Mutations in a minibinder against an ABC transporter ATP-binding protein

An arginine on one of the target's strands stands out at this site, a long, charged side chain among many nonpolar ones. The target is an ABC transporter ATP-binding protein from Alcaligenaceae, possibly a single domain of it, and the binder has 75 residues. All structures here, and all gains, losses and neutral effects, are computed rather than measured.

Target sequence: MVFQQYALFPWMTVLENVAFGLKLRGIAKKERHEIAQKYIDMVGLQSFEDAFPKALSGGMRQRVSIARVLANDPDVILLDEPFAALDAMTRQVLQEQLIRIYEQSGKTIVFITHSIDEALLLSTRVIVLGSKPGKVVQDIPNDLPHPRNASVQLSPRFNELKAQIWDTVQHEVQKSLEARA

Starting binder: MRRRPSRRFRRALRALARPGTLLAIPPPGDDEPLLDAIKEAHRELPDDVDPDDETDPDFDAFVDRLAEAFERAAQ

Structure prediction before any mutation:
């Protein structure tokens, strides 16, 4: 099963959001809530089960989204700019949580991002999409060592990869703007 | 039984057509078929497709190929 991350349903509690995929699969309420609670605990949101998304910080909402993905147990995960609206400290925590999920589960993850730093931190491969819709202009193996944390950004290898990607991205964005002008 | 892609999943797949987008790609080895299928779908996408036009049949075909590749990788 493939999962794409969506915004939380604002009319559902944390527990209801995390259990939603299990409900769609017809899992009984008691069982799906027990499963959902396990993942709520894993992402550190004990005692927030009955809260609605508007009562949560951006980082807490993202933890609920991670718990929702895990509770549904997908084989492939598609994440579209999952950390774009978060402060730097919250982003780092959630990026590290997501890396551990991948490492523990062997699940396939495809991140969509416009942040070169994020792409290099989280991936073993970076694909750069070009100014023509969807054209692949780079496909770069990311050989940064594991385990990873934010300090990898200080390494010469990180900066080499970033510079390579940055030049291509800037060129492709400029071409796209000129085509629209 | 094969699952058909939801409208929300198809909407997320549209992001794979946006210029300047970076894909943090699945782990090496066992994801090679998914990656190859993503690249092939991109090669077949006509240069003049508007990724914001949800009604373009070439864009629909692109999204369908991606959806099939993701479902195959999930098996």
């Amino acid at each position: 099963m493939v999962f794409q991350q969506y915004a939380l349903f604002p009319w559902m509690t944390v527990l209801e959001n995390v259990a939603f995929g299990l409900k769609l699969r017809g899992i009984a309420k008691k069982e799906r809530h027990e499963i959902a609670q396990k993942y709520i605990d894993m992402v550190g949101l004990q005692s927030f089960e009955d809260a609605f998304p508007k009562a949560l910080s951006g980082g807490m909402r993202q933890r609920v989204s991670i718990a929702r993905v895990l509770a549904n147990d997908p084989d492939v995960i598609l994440l579209d700019e999952p950390f774009a609206a978060l402060d730097a400290m919250t982003r780092q925590v959630l990026q590290e949580q997501l890396i551990r999920i991948y490492e523990q589960s062997g699940k396939t993850i495809v991140f969509i991002t416009h942040s070169i730093d994020e792409a290099l931190l989280l991936s073993t491969r970076v694909i750069v999409l070009g100014s023509k819709p969807g054209k692949v202009v780079q496909d770069i193996p990311n050989d940064l060592p594991h385990p990873r944390n934010a300090s990898v950004q200080l390494s010469p290898r990180f900066n080499e990869l970033k510079a390579q990607i940055w030049d291509t991205v800037q060129h492709e964005v400029q071409k796209s703007l000129e085509a629209r002008a | 039984m094969r699952r058909r892609p939801s409208r929300r999943f198809r909407r997320a797949l549209r992001a794979l057509a946006r210029p300047g987008t970076l894909l943090a790609i699945p782990p090496p080895g066992d994801d090679e078929p998914l990656l190859d299928a993503i690249k092939e779908a991109h090669r077949e996408l006509p240069d003049d497709v508007d990724p914001d036009d949800e009604t373009d049949p070439d864009f629909d075909a692109f999204v369908d190929r991606l959806a099939e590749a993701f479902e195959r990788a999930a098996q």

Binder residues 20 to 26 form a strand that hydrogen-bonds through its backbone to two target strands, one bearing F111 and T113, the other I127, L129 and the arginine, R125. Three binder helices add contacts around it. Each mutant is built on and compared with the working design, the best so far. Mutations always refer to the binder.

Owing to P27D/A74I, the modelled complex weakens. Binder P27, just past the strand, rests on target Y102, whereas the aspartate only grazes target T124. In the third helix, A74 fits against target M1 and V76, but the bulkier isoleucine meets the charged D75 instead. Either loss of nonpolar contact could be responsible, and the pair is dropped.

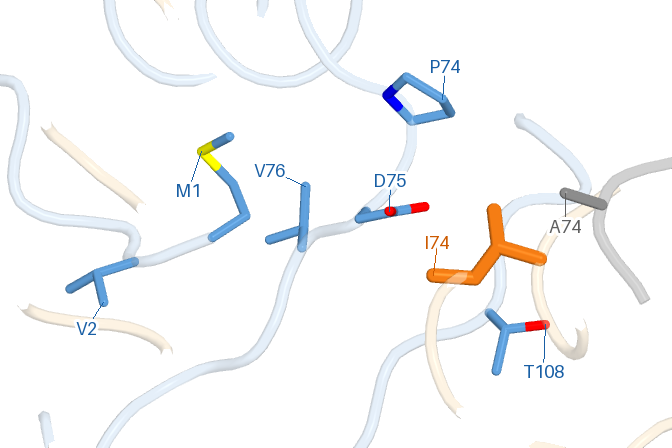
A74I near target M1, D75 and V76, with the old side chain in gray, the new one in orange and target residues in blue. Only one of the repeated predictions is pictured each time, with dashes for its possible hydrogen bonds; some don't hold up in repeat predictions, and the text doesn't count them.

Should the binder carry K39Y, its predicted affinity falls. K39, in the second helix, forms a salt bridge with target D139, despite the like charge of target R125 nearby. The mutant cannot be placed reliably, so its contacts are unknown, but losing the charge pair is a plausible cause. Lysine stays.

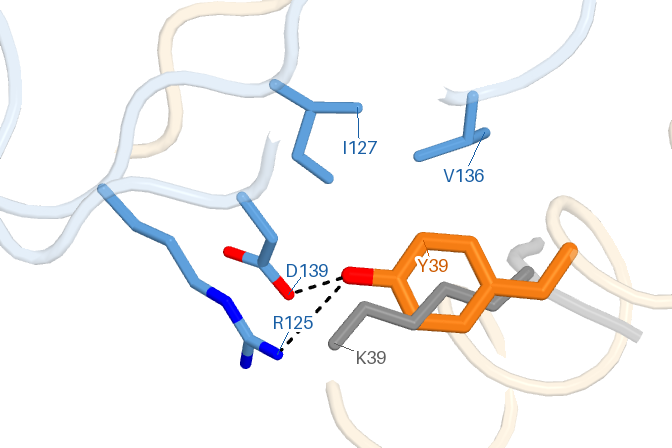
K39Y beside target R125 and D139.

For A24Y/L35D, computed binding deteriorates relative to the working design. A24, on the strand, tucks against target F111 and A119, and L35, in the second helix, lies along target R125. No dependable binding mode emerges. Tyrosine may be too large, or aspartate a poor partner for the arginine's hydrocarbon stem; the effects cannot be separated, and both mutations are discarded.

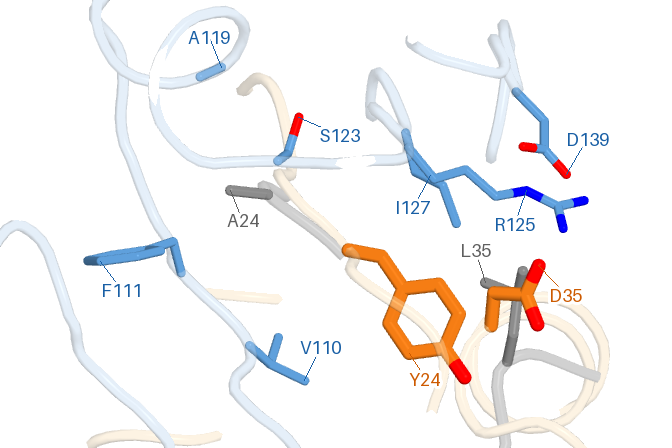
A24Y/L35D, superposed on the earlier design's pose, with target F111, A119 and R125.

Per the model, L23I probably leaves recognition of the target intact. The strand leucine contacts target I112, I127 and L129. Isoleucine retains only L129 among these, but keeps the backbone hydrogen bond to I127, which may help explain the tolerance. Like other neutral mutations, it is not carried forward.

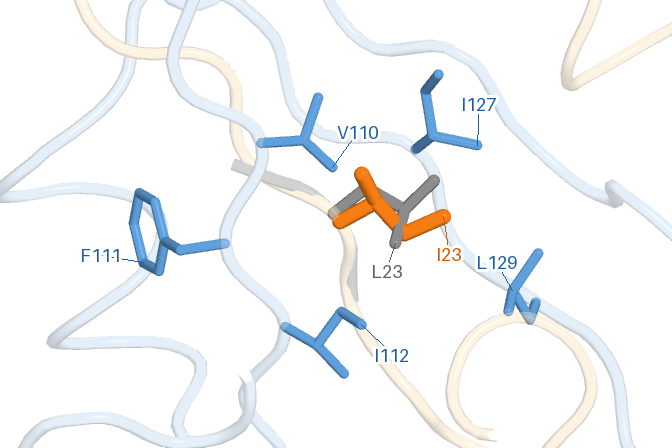
L23I among target I112, I127 and L129.

With R8P, predicted binding holds steady. Arginine and proline both lean on target Y6 from the binder's first helix, suggesting that this contact needs no positive charge.

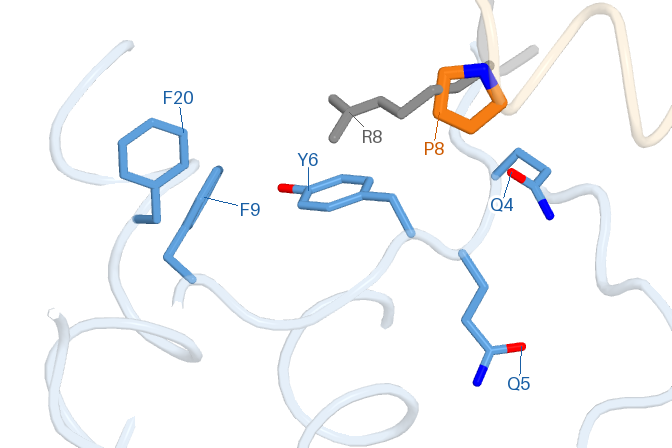
R8P near target Q4 and Y6.

Owing to L45Y, the complex is expected to weaken. L45, in a binder loop, sits against target P133, while tyrosine finds no lasting partner. The salt bridge from binder R18 to target D80 also disappears. A compact aliphatic group seems to suit the proline ring better, and leucine is retained.

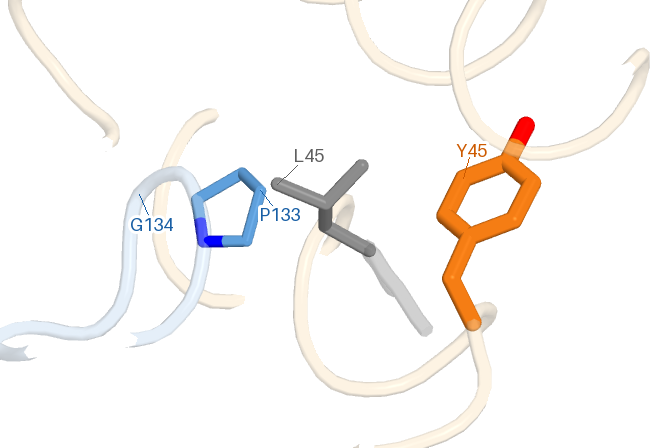
L45Y beside target P133 and G134.

Should the binder carry P27T, its modelled affinity stays about level. Threonine replaces the proline's packing against target Y102 with glancing contacts to Y102, K107 and T124. The ring therefore appears dispensable.

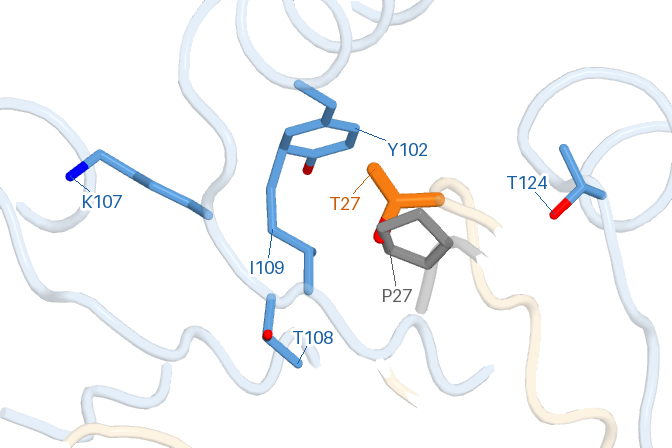
P27T with target Y102, K107 and T124.

For P27S/P28I, predicted binding persists essentially unchanged. Serine only brushes target Y102 and T124. Isoleucine, next along the loop, keeps the contact P28 makes with T124 and reaches target R125, which binder I25 stops touching. These exchanges may cancel out.

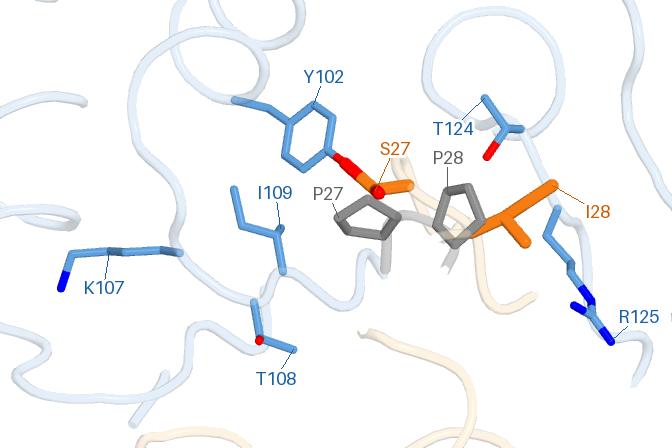
P27S/P28I with target Y102, T124 and R125.

Per the model, I25V probably has little effect on recognition. The shorter strand residue gives up packing against target R125 and I127, but keeps its backbone bond to R125 and adds bonding to target T124. The main chain seems to matter more here than side-chain length.

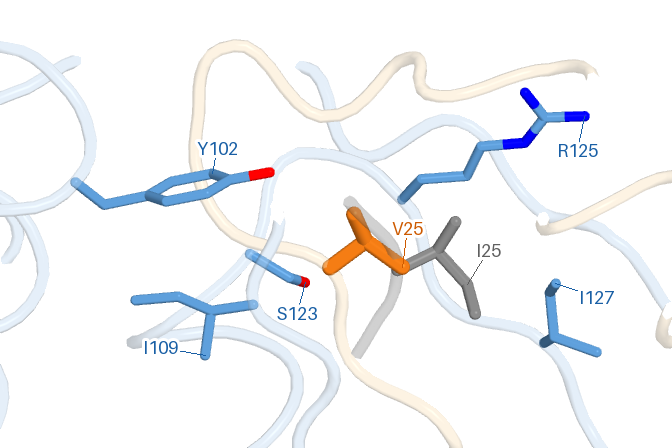
I25V near target R125 and I127.

With R18Q, computed binding is about the same. R18, in the loop before the strand, pairs with target D80; glutamine loses that salt bridge and merely skims target L129 and G134. The charge pair appears to contribute little, so its loss is unlikely to explain the L45Y result.

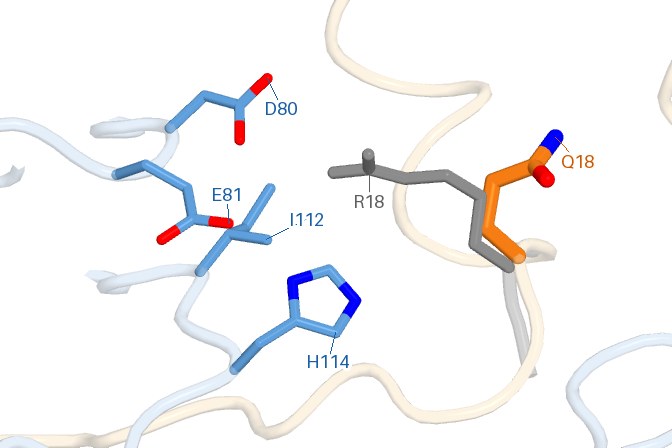
R18Q near target D80 and E81.

Owing to L35M/F70E, the predicted complex weakens greatly. F70, in the third helix, covers a nonpolar patch of target V2, V76, L78 and V110, while L35 lies against target R125. The model finds no trustworthy placement for the mutant. Putting a carboxylate on that patch is the likelier cause, since methionine resembles leucine, but neither mutation is tested alone. Both are dropped.

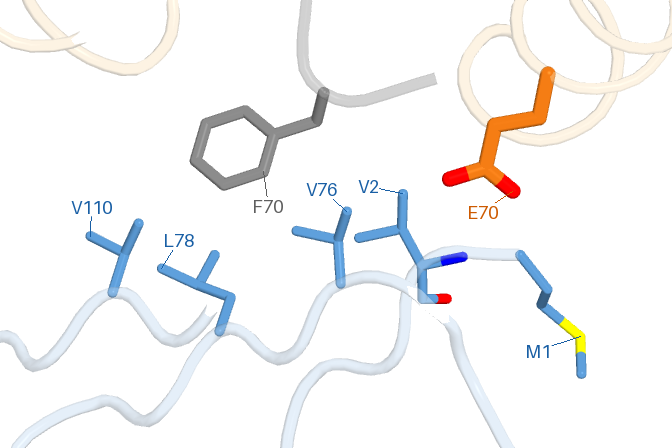
F70E, superposed on the earlier design's pose, with target V2, V76, L78 and V110.

Should the binder carry L22F, its affinity is predicted to rise. L22 points from the strand into a largely nonpolar pocket that includes target I116, V126, V128 and I165. Phenylalanine keeps these partners and the backbone bond to target T113, and also reaches H114, S115 and V169. The ring probably fills the pocket more completely. This mutant becomes the working design.

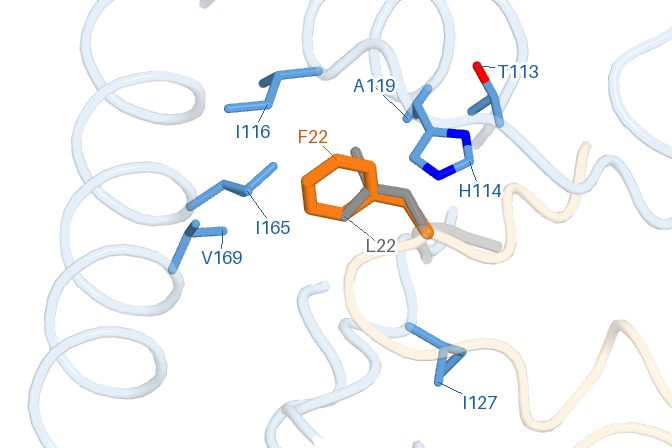
L22F among target T113, H114, I116, I165 and V169.

For P26M, modelled binding improves on the L22F design. At the end of the strand, P26 touches target Y102, I109 and F111. Methionine gives up F111 but extends to L98, L122 and S123. Unlike proline, it has an amide hydrogen to donate, and a backbone bond with I109 appears. Deeper packing and longer strand pairing may both help. P26M joins the working design.

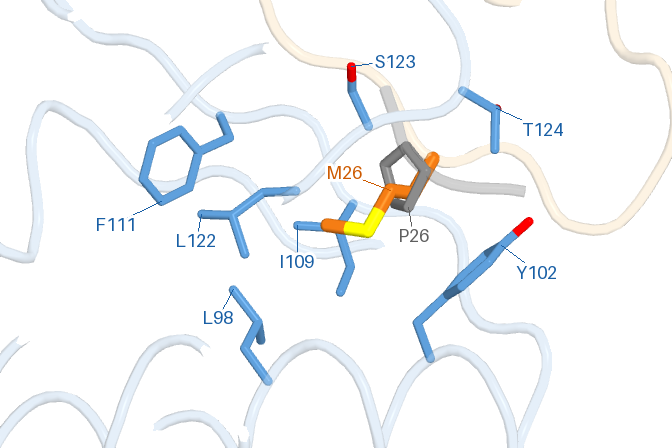
P26M among target L98, Y102, I109 and L122.

Per the model, F9M/L13P probably impairs recognition severely. In the first helix, F9 lies on target V2 and Q4, whereas methionine makes only faint contact with target M1 and Y6. Position 13 hardly meets target L78 as either residue, but proline could disrupt the helix, and binder L16 loses its own contact with L78. Either mutation may contribute, and neither is kept.

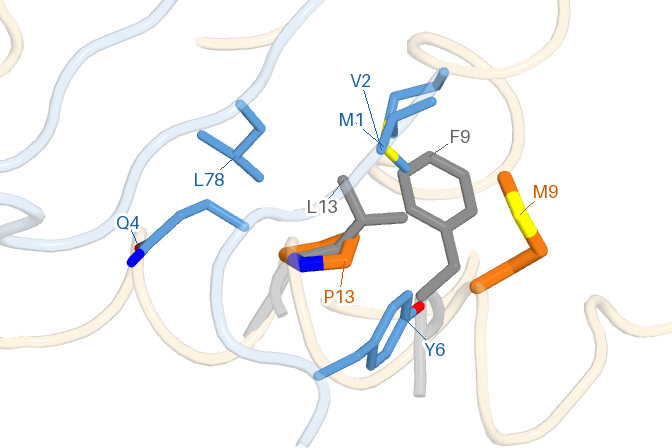
F9M/L13P with target V2, Q4, Y6 and L78.

With G20L/P27A, predicted binding improves. G20, at the start of the strand, offers only a backbone bond to target G130. Leucine keeps it, adds one to L129, and nestles against target G130, S131 and V173. Alanine retains the backbone bond that P27 now makes to target Y102 and adds one to T124, while binder D30 gains a salt bridge with target R125. The new packing is an attractive explanation, but neither mutation is isolated. Both enter the working design.

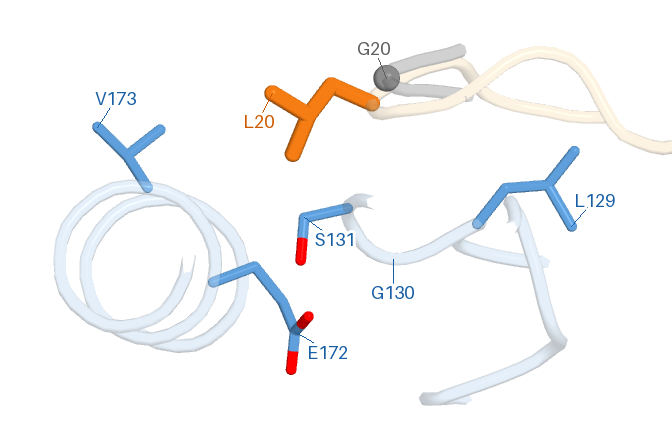
G20L with target L129, G130, S131 and V173.

Owing to I25V, now on this updated background, the computed complex stays about as stable as before. Valine sheds the isoleucine's contacts with target V110 and R125 but preserves the backbone bonds to T124 and R125, in line with the earlier result. Isoleucine remains.

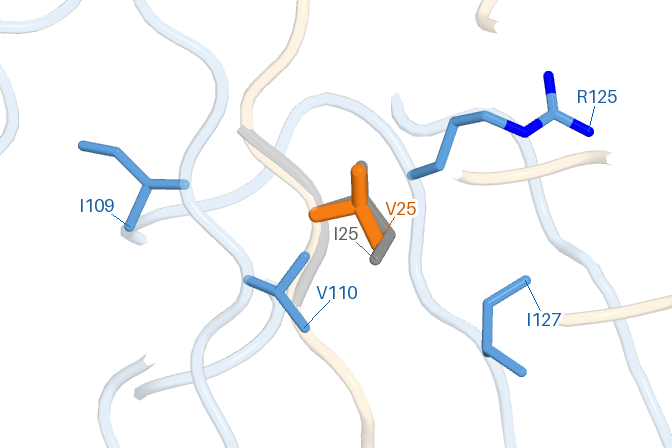
I25V with target V110, R125 and I127.

Should the binder carry D31V, its expected affinity holds steady. Neither residue at this loop position keeps a consistent contact with the target in the current complex. The neighbouring salt bridge from binder D30 to target R125 is lost with no evident net cost, and the mutation is not adopted.

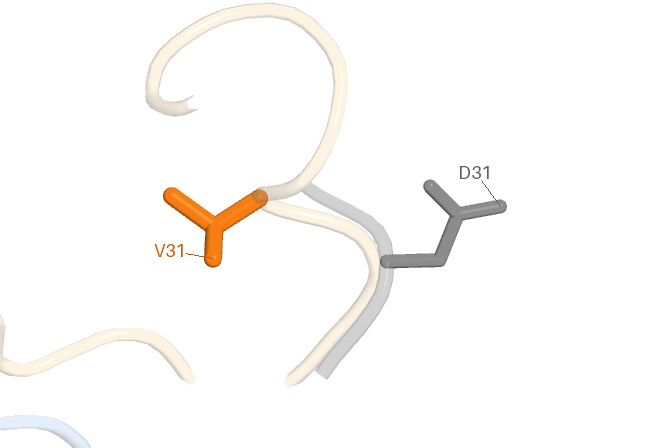
D31V, with the earlier binder superposed on the new pose and no target residue close enough to be drawn.

The best design overall carries G20L/L22F/P26M/P27A. It is predicted to bind far better than the starting design, and its interface is modelled with confidence.

Final binder: MRRRPSRRFRRALRALARPLTFLAIMAPGDDEPLLDAIKEAHRELPDDVDPDDETDPDFDAFVDRLAEAFERAAQ

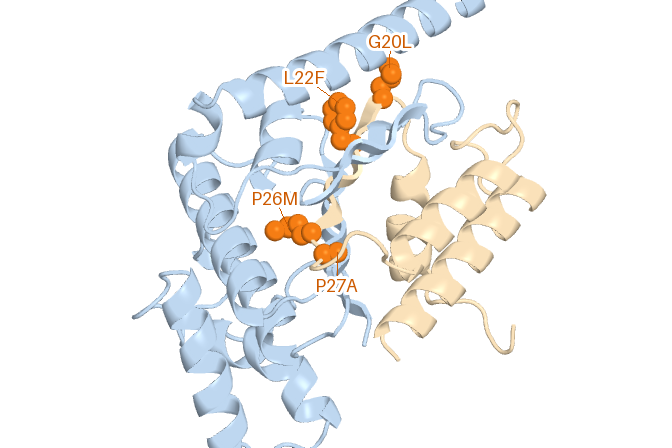
The whole final complex, with the target in pale blue, the binder in pale orange and side chains that differ from the start as orange spheres.

The predictions favor a binder strand that pairs with the target along its length and fills the adjoining nonpolar pockets. The clearest preferences are phenylalanine at binder position 22, toward target I116, I165 and V169, and methionine at 26, toward target L98 and L122. Leucine at 20, against target V173, is favored in combination with alanine at 27. Position 23 accepts leucine or isoleucine and 25 accepts isoleucine or valine, while 24 is probably best kept small.

Away from the strand, the predictions favor keeping lysine at binder position 39 opposite target D139 and leucine at 45 against target P133, with tyrosine disfavored at both. Paired mutants suggest, less firmly, keeping phenylalanines at 9 and 70, leucine at 35 and alanine at 74, and avoiding proline at 13 or a charge on the target's V76 and L78 patch. Binder positions 8, 18, 27, 28 and 31 appear more permissive.